Nanobody variants against a Rhodocytophaga TolC family protein

The target, a TolC family protein from Rhodocytophaga, has this sequence: MPPSLKSFINSCLFLCLFIVQACTSDVEETQVLEAAQAYARQNSDIAVNIQAESILEDYARVKVTPKNPGEADEALMYLKKVKGRWEGISLGTGFSPEDYEKLGIPEKIR

The starting nanobody is: QVQLQESGGGLVQAGGSLRLSCAASGSISSNNSMGWYRQAPGKQREFVAISLKVGILYAGSVKGRFTISRDNAKNTVYLQMNSLEPEDTAVYYCNVYIQGERYWGQGTQVTVSA

Here is the predicted structure of the unmutated complex.
């Protein structure tokens, strides 16, 4: 009996799992960016570009840049996943240690 | 409906300080962003500072000189303006964002003499 068929099937399963994980990551980032845009619009009328920087478990950090240079400083936004939905929880040019602790933001993405 | 009342404007010499206040009344909570815009003669209204539920943003031109703070119990936002320059001369408007709409105060004049 040729052992090559069993090895080939295992390789295909591994590749499919890798592809699924990559697609899941793209979906998560898209959801973070959509929530970030919504949060920015809820809090100002400044047009912004948003770039994902980190997604760690139920927390995300994004960089927020005004589309019109000089209108405002670049800022950071943190988001939290709550009941399966991403929500903005902070937006500013800097945060106090107390802010980080109150929001439960992991040290790795501060 | 929300109403905003600014106070604290005036005339000050360059290098001086002023503190503006804006009291909000009506349907507002600590979750609503409050902030400041300004409009100098012949210029468009421009962003100055905003206090969110968590976080603060400043325009680049005022960072390090102006400080926004908020008293949620009084629904009042403050703007401490230090090291004032003649270019800071403007009408300063309080703003609040509620359910995607902006609400404005009447404005308070700040004049910085050389």
């Amino acid at each position: 009996m040729p052992p090559s068929l069993k090895s080939f099937i295992n390789s295909c399963l591994f590749l499919c799992l890798f592809i699924v994980q990559a697609c899941t990551s793209d979906v998560e980032e898209t959801q973070v960016l959509e929530a970030a845009q919504a949060y920015a619009r809820q809090n100002s009328d400044i047009a912004v570009n948003i770039q994902a920087e980190s997604i760690l478990e139920d927390y995300a950090r994004v960089k927020v840049t005004p589309k019109n240079p000089g209108e405002a400083d670049e800022a950071l936004m943190y988001l939290k996943k709550v009941k399966g939905r991403w929500e903005g929880i902070s937006l500013g040019t800097g945060f106090s240690p107390e802010d980080y602790e109150k929001l439960g933001i992991p040290e790795k993405i501060r | 409906q929300v109403q905003l009342q600014e106070s604290g404007g005036g005339l000050v010499q360059a290098g001086g300080s002023l503190r503006l206040s804006c009291a909000a009344s009506g349907s507002i909570s600590s979750n609503n962003s409050m902030g400041w815009y300004r409009q100098a003669p012949g210029k468009q209204r421009e962003f100055v500072a905003i206090s969110l539920k968590v976080g603060i943003l400043y325009a680049g031109s005022v960072k390090g000189r102006f400080t926004i703070s908020r008293d949620n119990a009084k629904n009042t936002v403050y703007l401490q303006m230090n090291s004032l320059e003649p270019e800071d001369t403007a009408v300063y408007y309080c703003n609040v964002y509620i359910q995607g709409e902006r609400y404005w105060g009447q404005g308070t004049q700040v004049t910085v003499s050389a």

Residues are numbered sequentially along each chain, not by an antibody scheme. Nothing here has been made or assayed; all structures and binding effects are computed.

The site combines a target helix ending at Asn43, the following Ser44–Ile46 loop, a strand around Leu91, a loop carrying Asp73 and a helix bearing Asp99 and Leu103. The nanobody's CDR2 loop lies along the strand, making backbone hydrogen bonds, while CDR1 and CDR3 meet the region around target Asn43. Binder Lys63 and Arg102 form salt bridges with target Asp73 and Asp45, respectively. Every replacement is in the binder, and each variant is compared with the parent sequence, the best design up to that point.

1. Problem: What happens with Leu57Phe/Tyr97Leu, in CDR2 and CDR3? Solution: The variant scores far below the parent sequence. Binder Leu57 rests on target Leu91 and Gly92, and Tyr97 on target Gln42, Asn43 and Ser44. With a ring added at one position and removed at the other, no reliable binding arrangement emerges, and either change could be responsible.

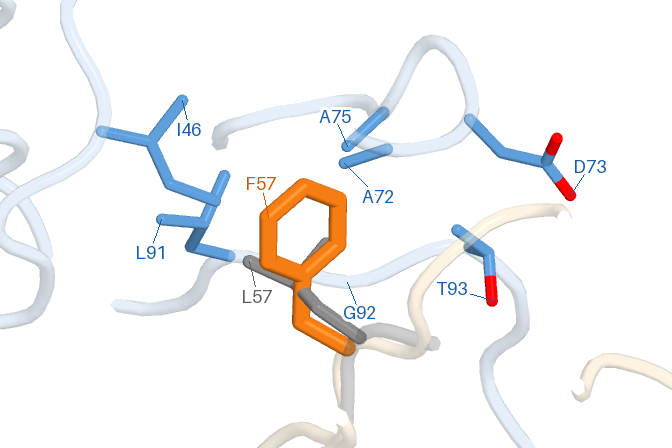
Leu57Phe near target Ala75, Leu91 and Gly92, with the old side chain in gray, the new in orange and target residues in blue. Each close-up shows one of several predicted models, with close polar atoms joined by dashes; the text follows the consensus of the predictions, so the two can differ.

2. Problem: How does Val54Arg, in CDR2, fare? Solution: It is predicted to diminish binding sharply. Binder Val54 nestles against target Ser90, Asp99 and Leu103, and its backbone bonds to target Leu91. Arginine might seem a partner for the aspartate, but the model cannot place this variant with confidence. The long, charged chain may not fit where compact valine does.

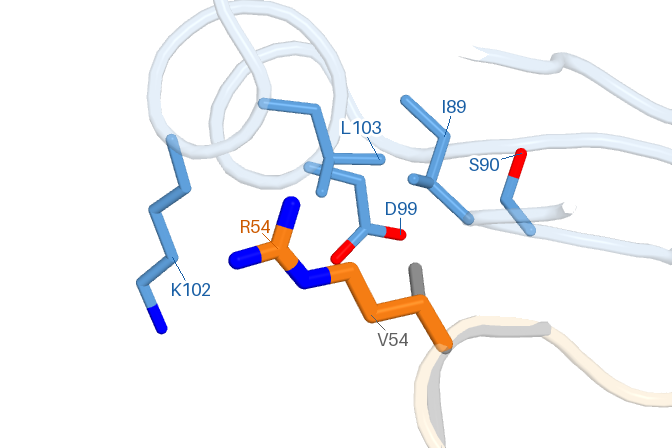
Val54Arg, overlaid on the parent's pose, near target Ser90, Asp99 and Leu103.

3. Problem: What does removing a hydroxyl with Tyr97Phe do? Solution: The variant falls far below the parent sequence, and its docking becomes uncertain. Binder Tyr97 lies against target Gln42, Asn43 and Ser44 with no evident hydrogen bond, so the contacts do not explain a loss this large.

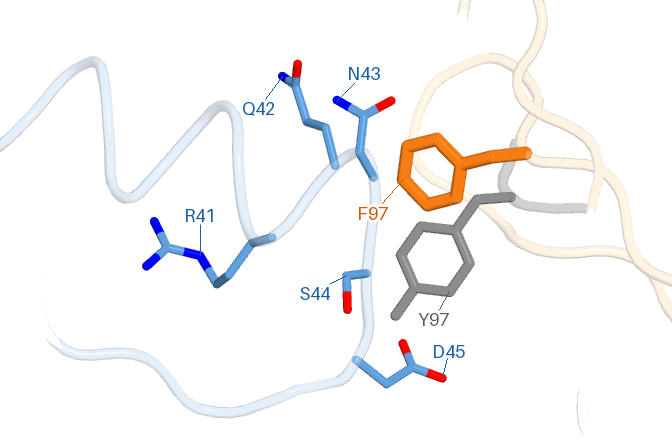
Tyr97Phe beside target Gln42, Asn43 and Ser44.

4. Problem: What follows from adding a hydroxyl in CDR2 with Ala59Ser? Solution: This replacement is predicted to diminish binding. Binder Ala59 only grazes target Glu71 and Ala72, yet the serine variant has no dependable pose. Such light contact offers little explanation.

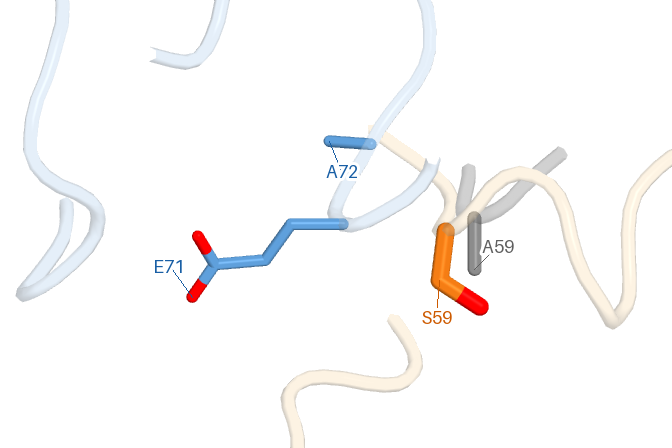
Ala59Ser near target Glu71 and Ala72.

5. Problem: How does the CDR2 pair Val54Met/Leu57Thr compare? Solution: It scores far below the parent sequence, with no clear docking position. Methionine lengthens the side chain facing target Ser90, Asp99 and Leu103, while threonine puts a shorter, polar group over target Leu91 and Gly92. Crowding, lost nonpolar contact or both could be at work.

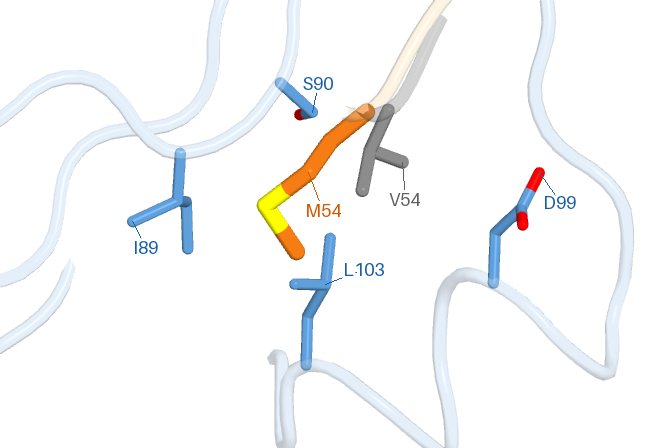
Val54Met, overlaid on the parent's pose, near target Ser90, Asp99 and Leu103.

6. Problem: What is the effect of Leu52Ile/Gly55His, also in CDR2? Solution: Predicted binding drops steeply, and the complex is unresolved. Binder Leu52 leans on target Asn43 and Leu91, while Gly55 brushes target Leu91, Gly92 and Phe95. Histidine may crowd the strand, or isoleucine's earlier branch may fit poorly; the pair cannot distinguish these possibilities.

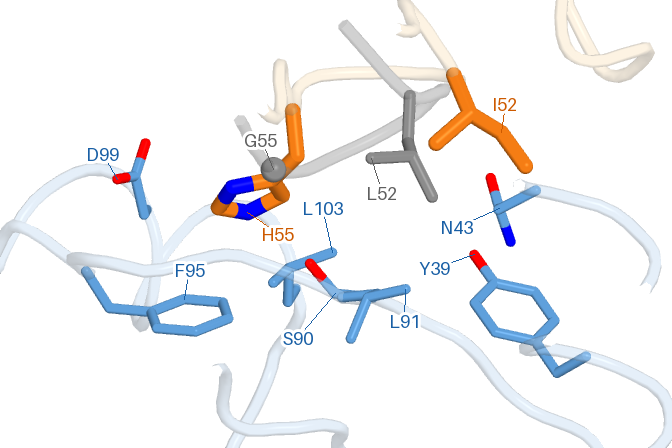
Leu52Ile/Gly55His among target Asn43, Leu91 and Phe95.

7. Problem: What if both CDR2 leucines become polar, in Leu52Asp/Leu57Ser? Solution: The variant lands far below the parent sequence. Both leucines touch target Leu91, from which two nonpolar partners are now withdrawn, and no convincing pose remains. This result alone says little about either replacement separately.

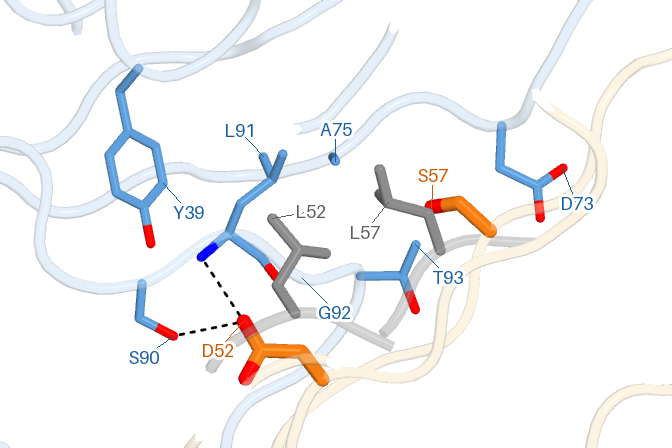
Leu52Asp/Leu57Ser near target Tyr39, Ser90, Leu91 and Gly92.

8. Problem: How does Ser33Asp, in CDR1, affect the design? Solution: It is predicted to diminish binding greatly. Binder Ser33 hydrogen bonds to target Asn43, whereas the aspartate variant cannot be docked reliably. Aspartate is larger, charged and unable to donate a side-chain hydrogen bond, any of which might disturb that pairing.

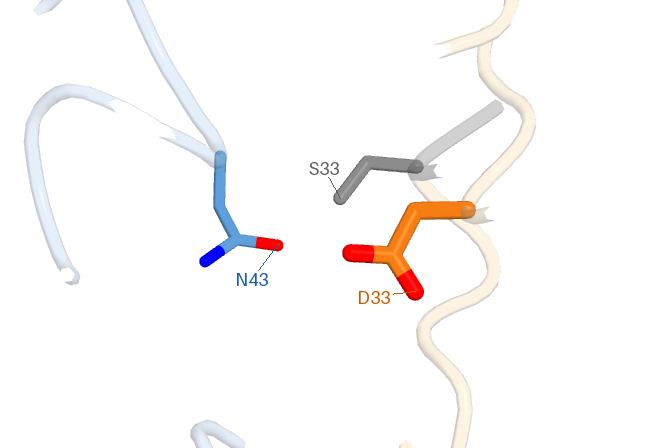
Ser33Asp beside target Asn43.

9. Problem: What comes of Asn32Gln/Leu57Ile, in CDR1 and CDR2? Solution: The variant scores above the parent sequence. Binder Ile57 keeps leucine's contacts with target Leu91 and Gly92 and also reaches target Ala75, while position 32 has no stable target contact before or after. Fuller nonpolar packing is a plausible reason, though neither replacement is tested alone. Both enter the parent sequence.

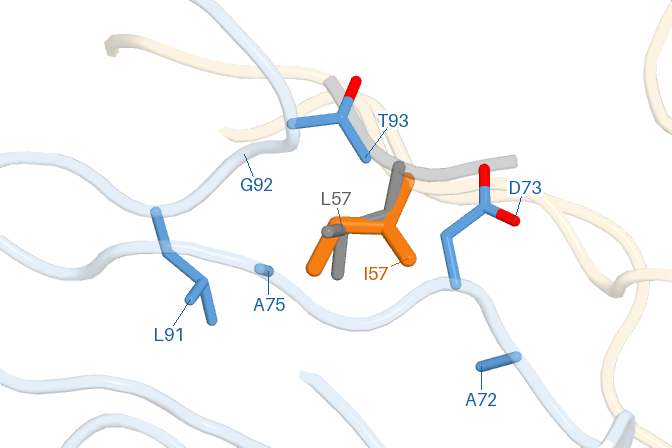
Leu57Ile against target Ala75, Leu91 and Gly92.

10. Problem: What does Leu52Asp do by itself in this new background? Solution: It is predicted to boost binding greatly and is carried forward. Binder Leu52 packs against target Tyr39, Asn43 and Leu91; aspartate instead hydrogen bonds to target Tyr39, Ser90 and the Leu91 backbone. These donors probably compensate for enclosing a charge. Binder Gly55 gains a backbone bond to target Ser90, and binder Tyr37 a hydrogen bond to target Asp45. Binder Val54 trades its contacts with target Ser90 and Leu91 for packing on Lys102, and binder Arg102 loses its salt bridge. In hindsight, Leu57Ser or the older background probably accounts for variant 7.

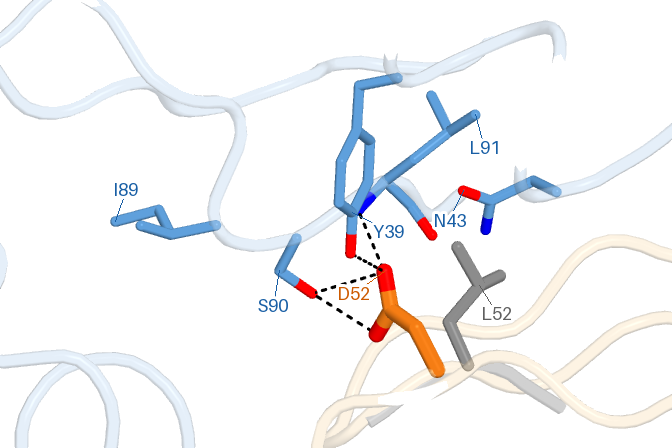
Leu52Asp among target Tyr39, Ser90 and Leu91.

11. Problem: How does the similarly branched Ile57Thr compare? Solution: It scores far below the parent sequence. Binder Ile57 sits firmly on target Ala75, Leu91 and Gly92, but threonine merely skims them and their neighbors. Binder Val54 also loses touch with target Lys102. Branching alone is evidently insufficient; this patch seems to need nonpolar bulk.

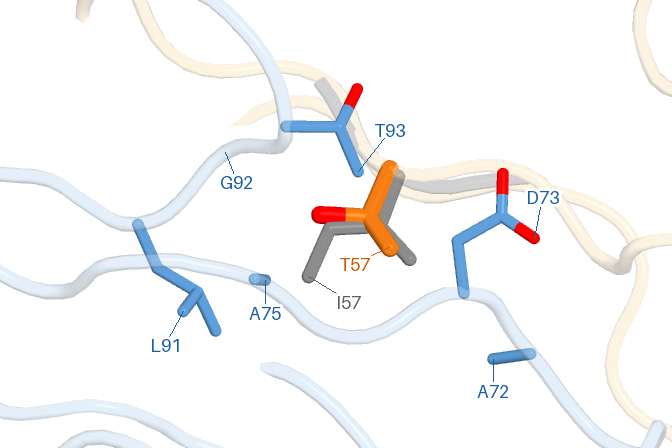
Ile57Thr near target Ala75, Leu91 and Gly92.

12. Problem: What does a positive charge in CDR3, Tyr97Arg, bring? Solution: The replacement is predicted to diminish binding. Arginine touches target Gln42 as tyrosine does, but other contacts shift. Binder Gly60 gains a backbone bond with target Glu71, and binder Arg102 regains its salt bridge to target Asp45 while leaving Ser44. Binder Tyr37 and Ile56 lose hydrogen bonds to the target's Asp45 backbone and Thr93, respectively. The gains apparently do not cover the losses.

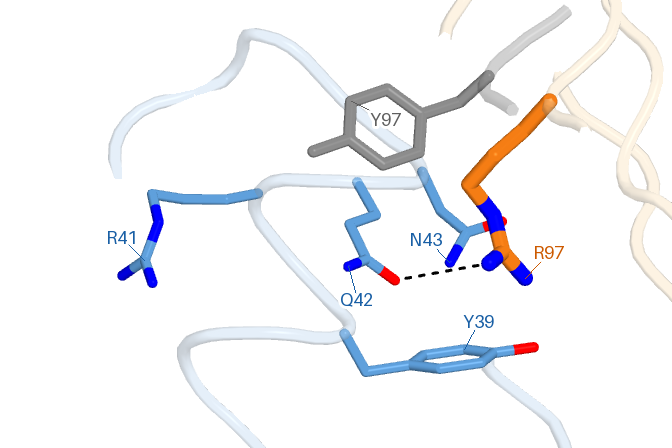
Tyr97Arg near target Arg41, Gln42 and Asn43.

13. Problem: How does Tyr97Phe fare in the current background? Solution: It scores about level with the parent sequence, which is retained. Either ring rests on target Gln42, although binder Ile56 loses a backbone bond to target Thr93. The hydroxyl appears dispensable here, in contrast to variant 3, so a replacement's effect can depend on the rest of the binder.

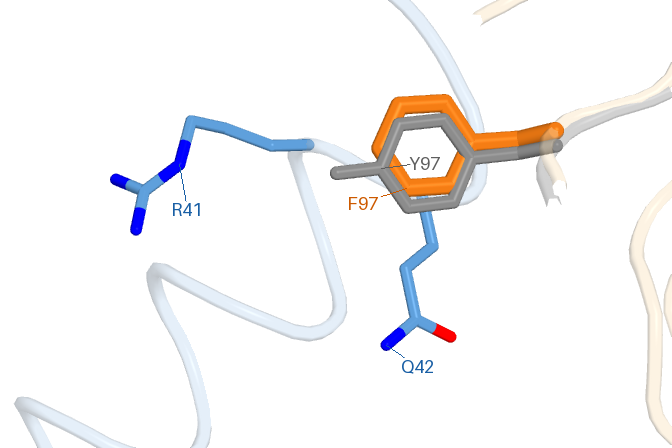
Tyr97Phe beside target Arg41 and Gln42.

14. Problem: What does Asn31Lys, in CDR1, change? Solution: Predicted binding is essentially unchanged, and the replacement is not adopted. Binder Asn31 only brushes target Tyr39, and lysine finds no lasting partner. The position seems too peripheral for the added charge to matter.

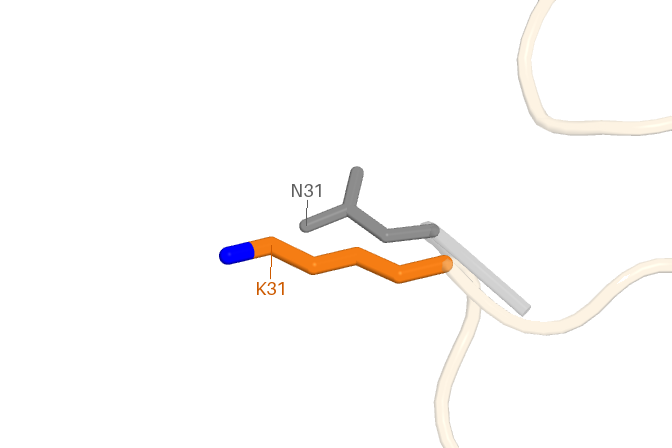
Asn31Lys, with no target residue close enough to be drawn.

15. Problem: What happens when Asp52Glu lengthens the acidic side chain? Solution: The variant scores below the parent sequence. Glutamate keeps the hydrogen bonds to target Tyr39, Ser90 and the Leu91 backbone and adds packing against target Tyr39 and Asn43, but binder Val54 slips off target Lys102. The extra methylene may nudge the loop out of position despite the added contact.

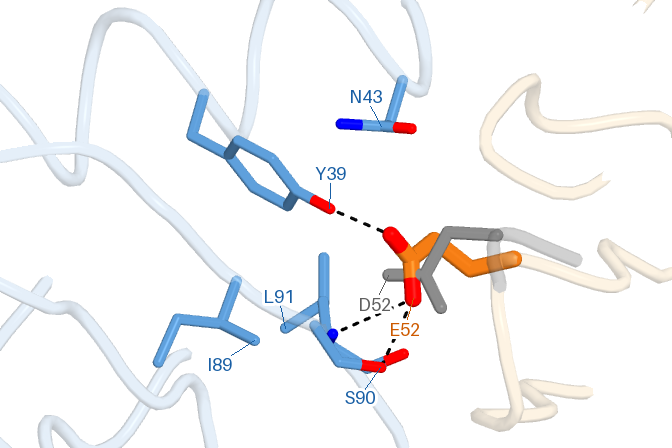
Asp52Glu among target Tyr39, Asn43, Ser90 and Leu91.

16. Problem: What is the result of shrinking two side chains with Asp52Ala/Ile57Ser? Solution: Together they are predicted to diminish binding severely, leaving no trustworthy pose. Alanine cannot reproduce aspartate's bonds to target Tyr39, Ser90 and Leu91, and serine lacks isoleucine's bulk for the target Ala75 patch. Both losses could contribute, in unknown proportions.

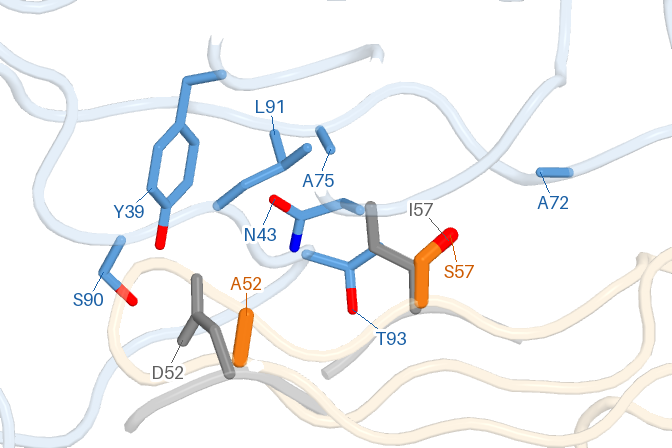
Asp52Ala/Ile57Ser, overlaid on the parent's pose, near target Tyr39, Ala75, Ser90 and Leu91.

17. Problem: How does Ile50Thr, at the start of CDR2, perform? Solution: It is predicted to boost binding and joins the parent sequence. Threonine keeps isoleucine's packing against target Asn43 and adds a hydrogen bond to that residue's backbone, although binder Phe47 loses contact with target Ala72. The same exchange is costly at position 57; the likely difference is that here the hydroxyl finds a partner.

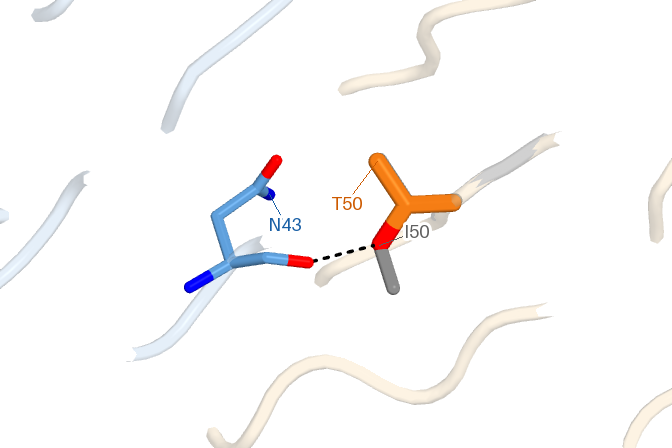
Ile50Thr beside target Asn43.

18. Problem: What do the paired replacements Asp52Ser/Val54Arg do? Solution: The variant scores far below the parent sequence, and its placement is uncertain. Serine removes the carboxylate that bonds to target Tyr39, Ser90 and Leu91. Arginine displaces the valine tucked against target Phe95, Asp99, Lys102 and Leu103. The result echoes variant 2 but cannot be assigned to arginine alone.

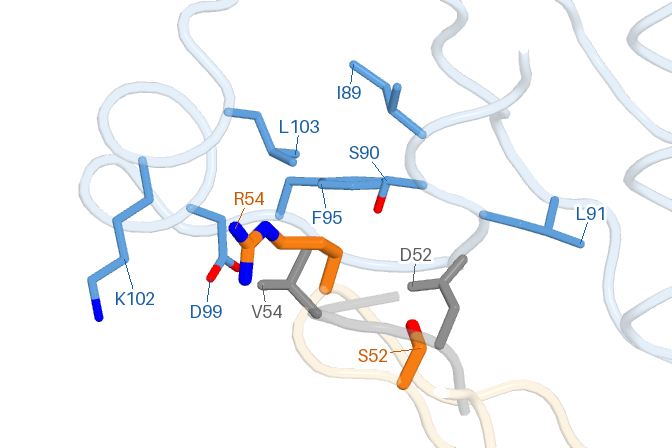
Asp52Ser/Val54Arg near target Ser90, Leu91, Phe95, Asp99 and Leu103.

The best design is variant 17, carrying Asn32Gln/Ile50Thr/Leu52Asp/Leu57Ile. It scores far above the starting nanobody, and its interface is predicted with confidence. Its sequence is: QVQLQESGGGLVQAGGSLRLSCAASGSISSNQSMGWYRQAPGKQREFVATSDKVGIIYAGSVKGRFTISRDNAKNTVYLQMNSLEPEDTAVYYCNVYIQGERYWGQGTQVTVSA

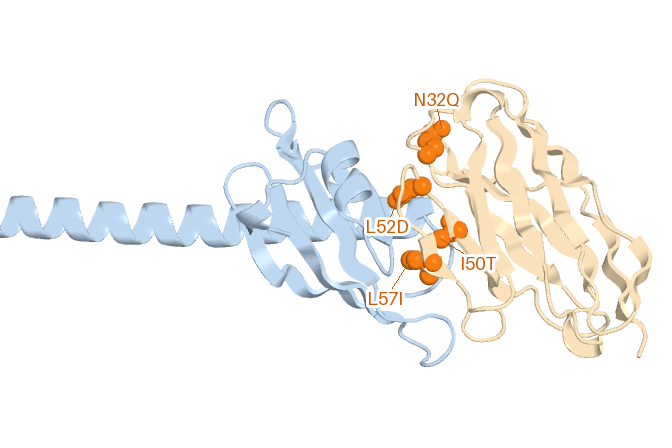
The final complex, with the target in pale blue, the binder in pale orange and side chains that differ from the start as orange spheres.

Against this target, the predictions favor a CDR2 that matches each patch along the strand. Binder position 52 suits aspartate, a short hydrogen bond acceptor for target Tyr39, Ser90 and the Leu91 backbone. Position 57 suits nonpolar isoleucine over target Ala75, Leu91 and Gly92, and position 54 keeps compact valine against target Phe95, Asp99, Lys102 and Leu103. Binder Gly55 and Ile56 add backbone bonds to target Ser90 and Thr93.

Around target Asn43, the predictions favor small hydroxyl side chains, binder Ser33 and Thr50, with an aromatic ring at binder position 97 resting on target Gln42. Binder Tyr37, Phe47 and Arg102 cover the target's Ser44–Ile46 loop, and binder Lys63 pairs with target Asp73, though these positions go unvaried. The predictions argue against small polar residues at binder position 57, arginine at 54 or 97, aspartate at 33, serine at 59 and a longer acid at 52. Polar groups appear to help where they reach a hydrogen bond partner without displacing the packing around them.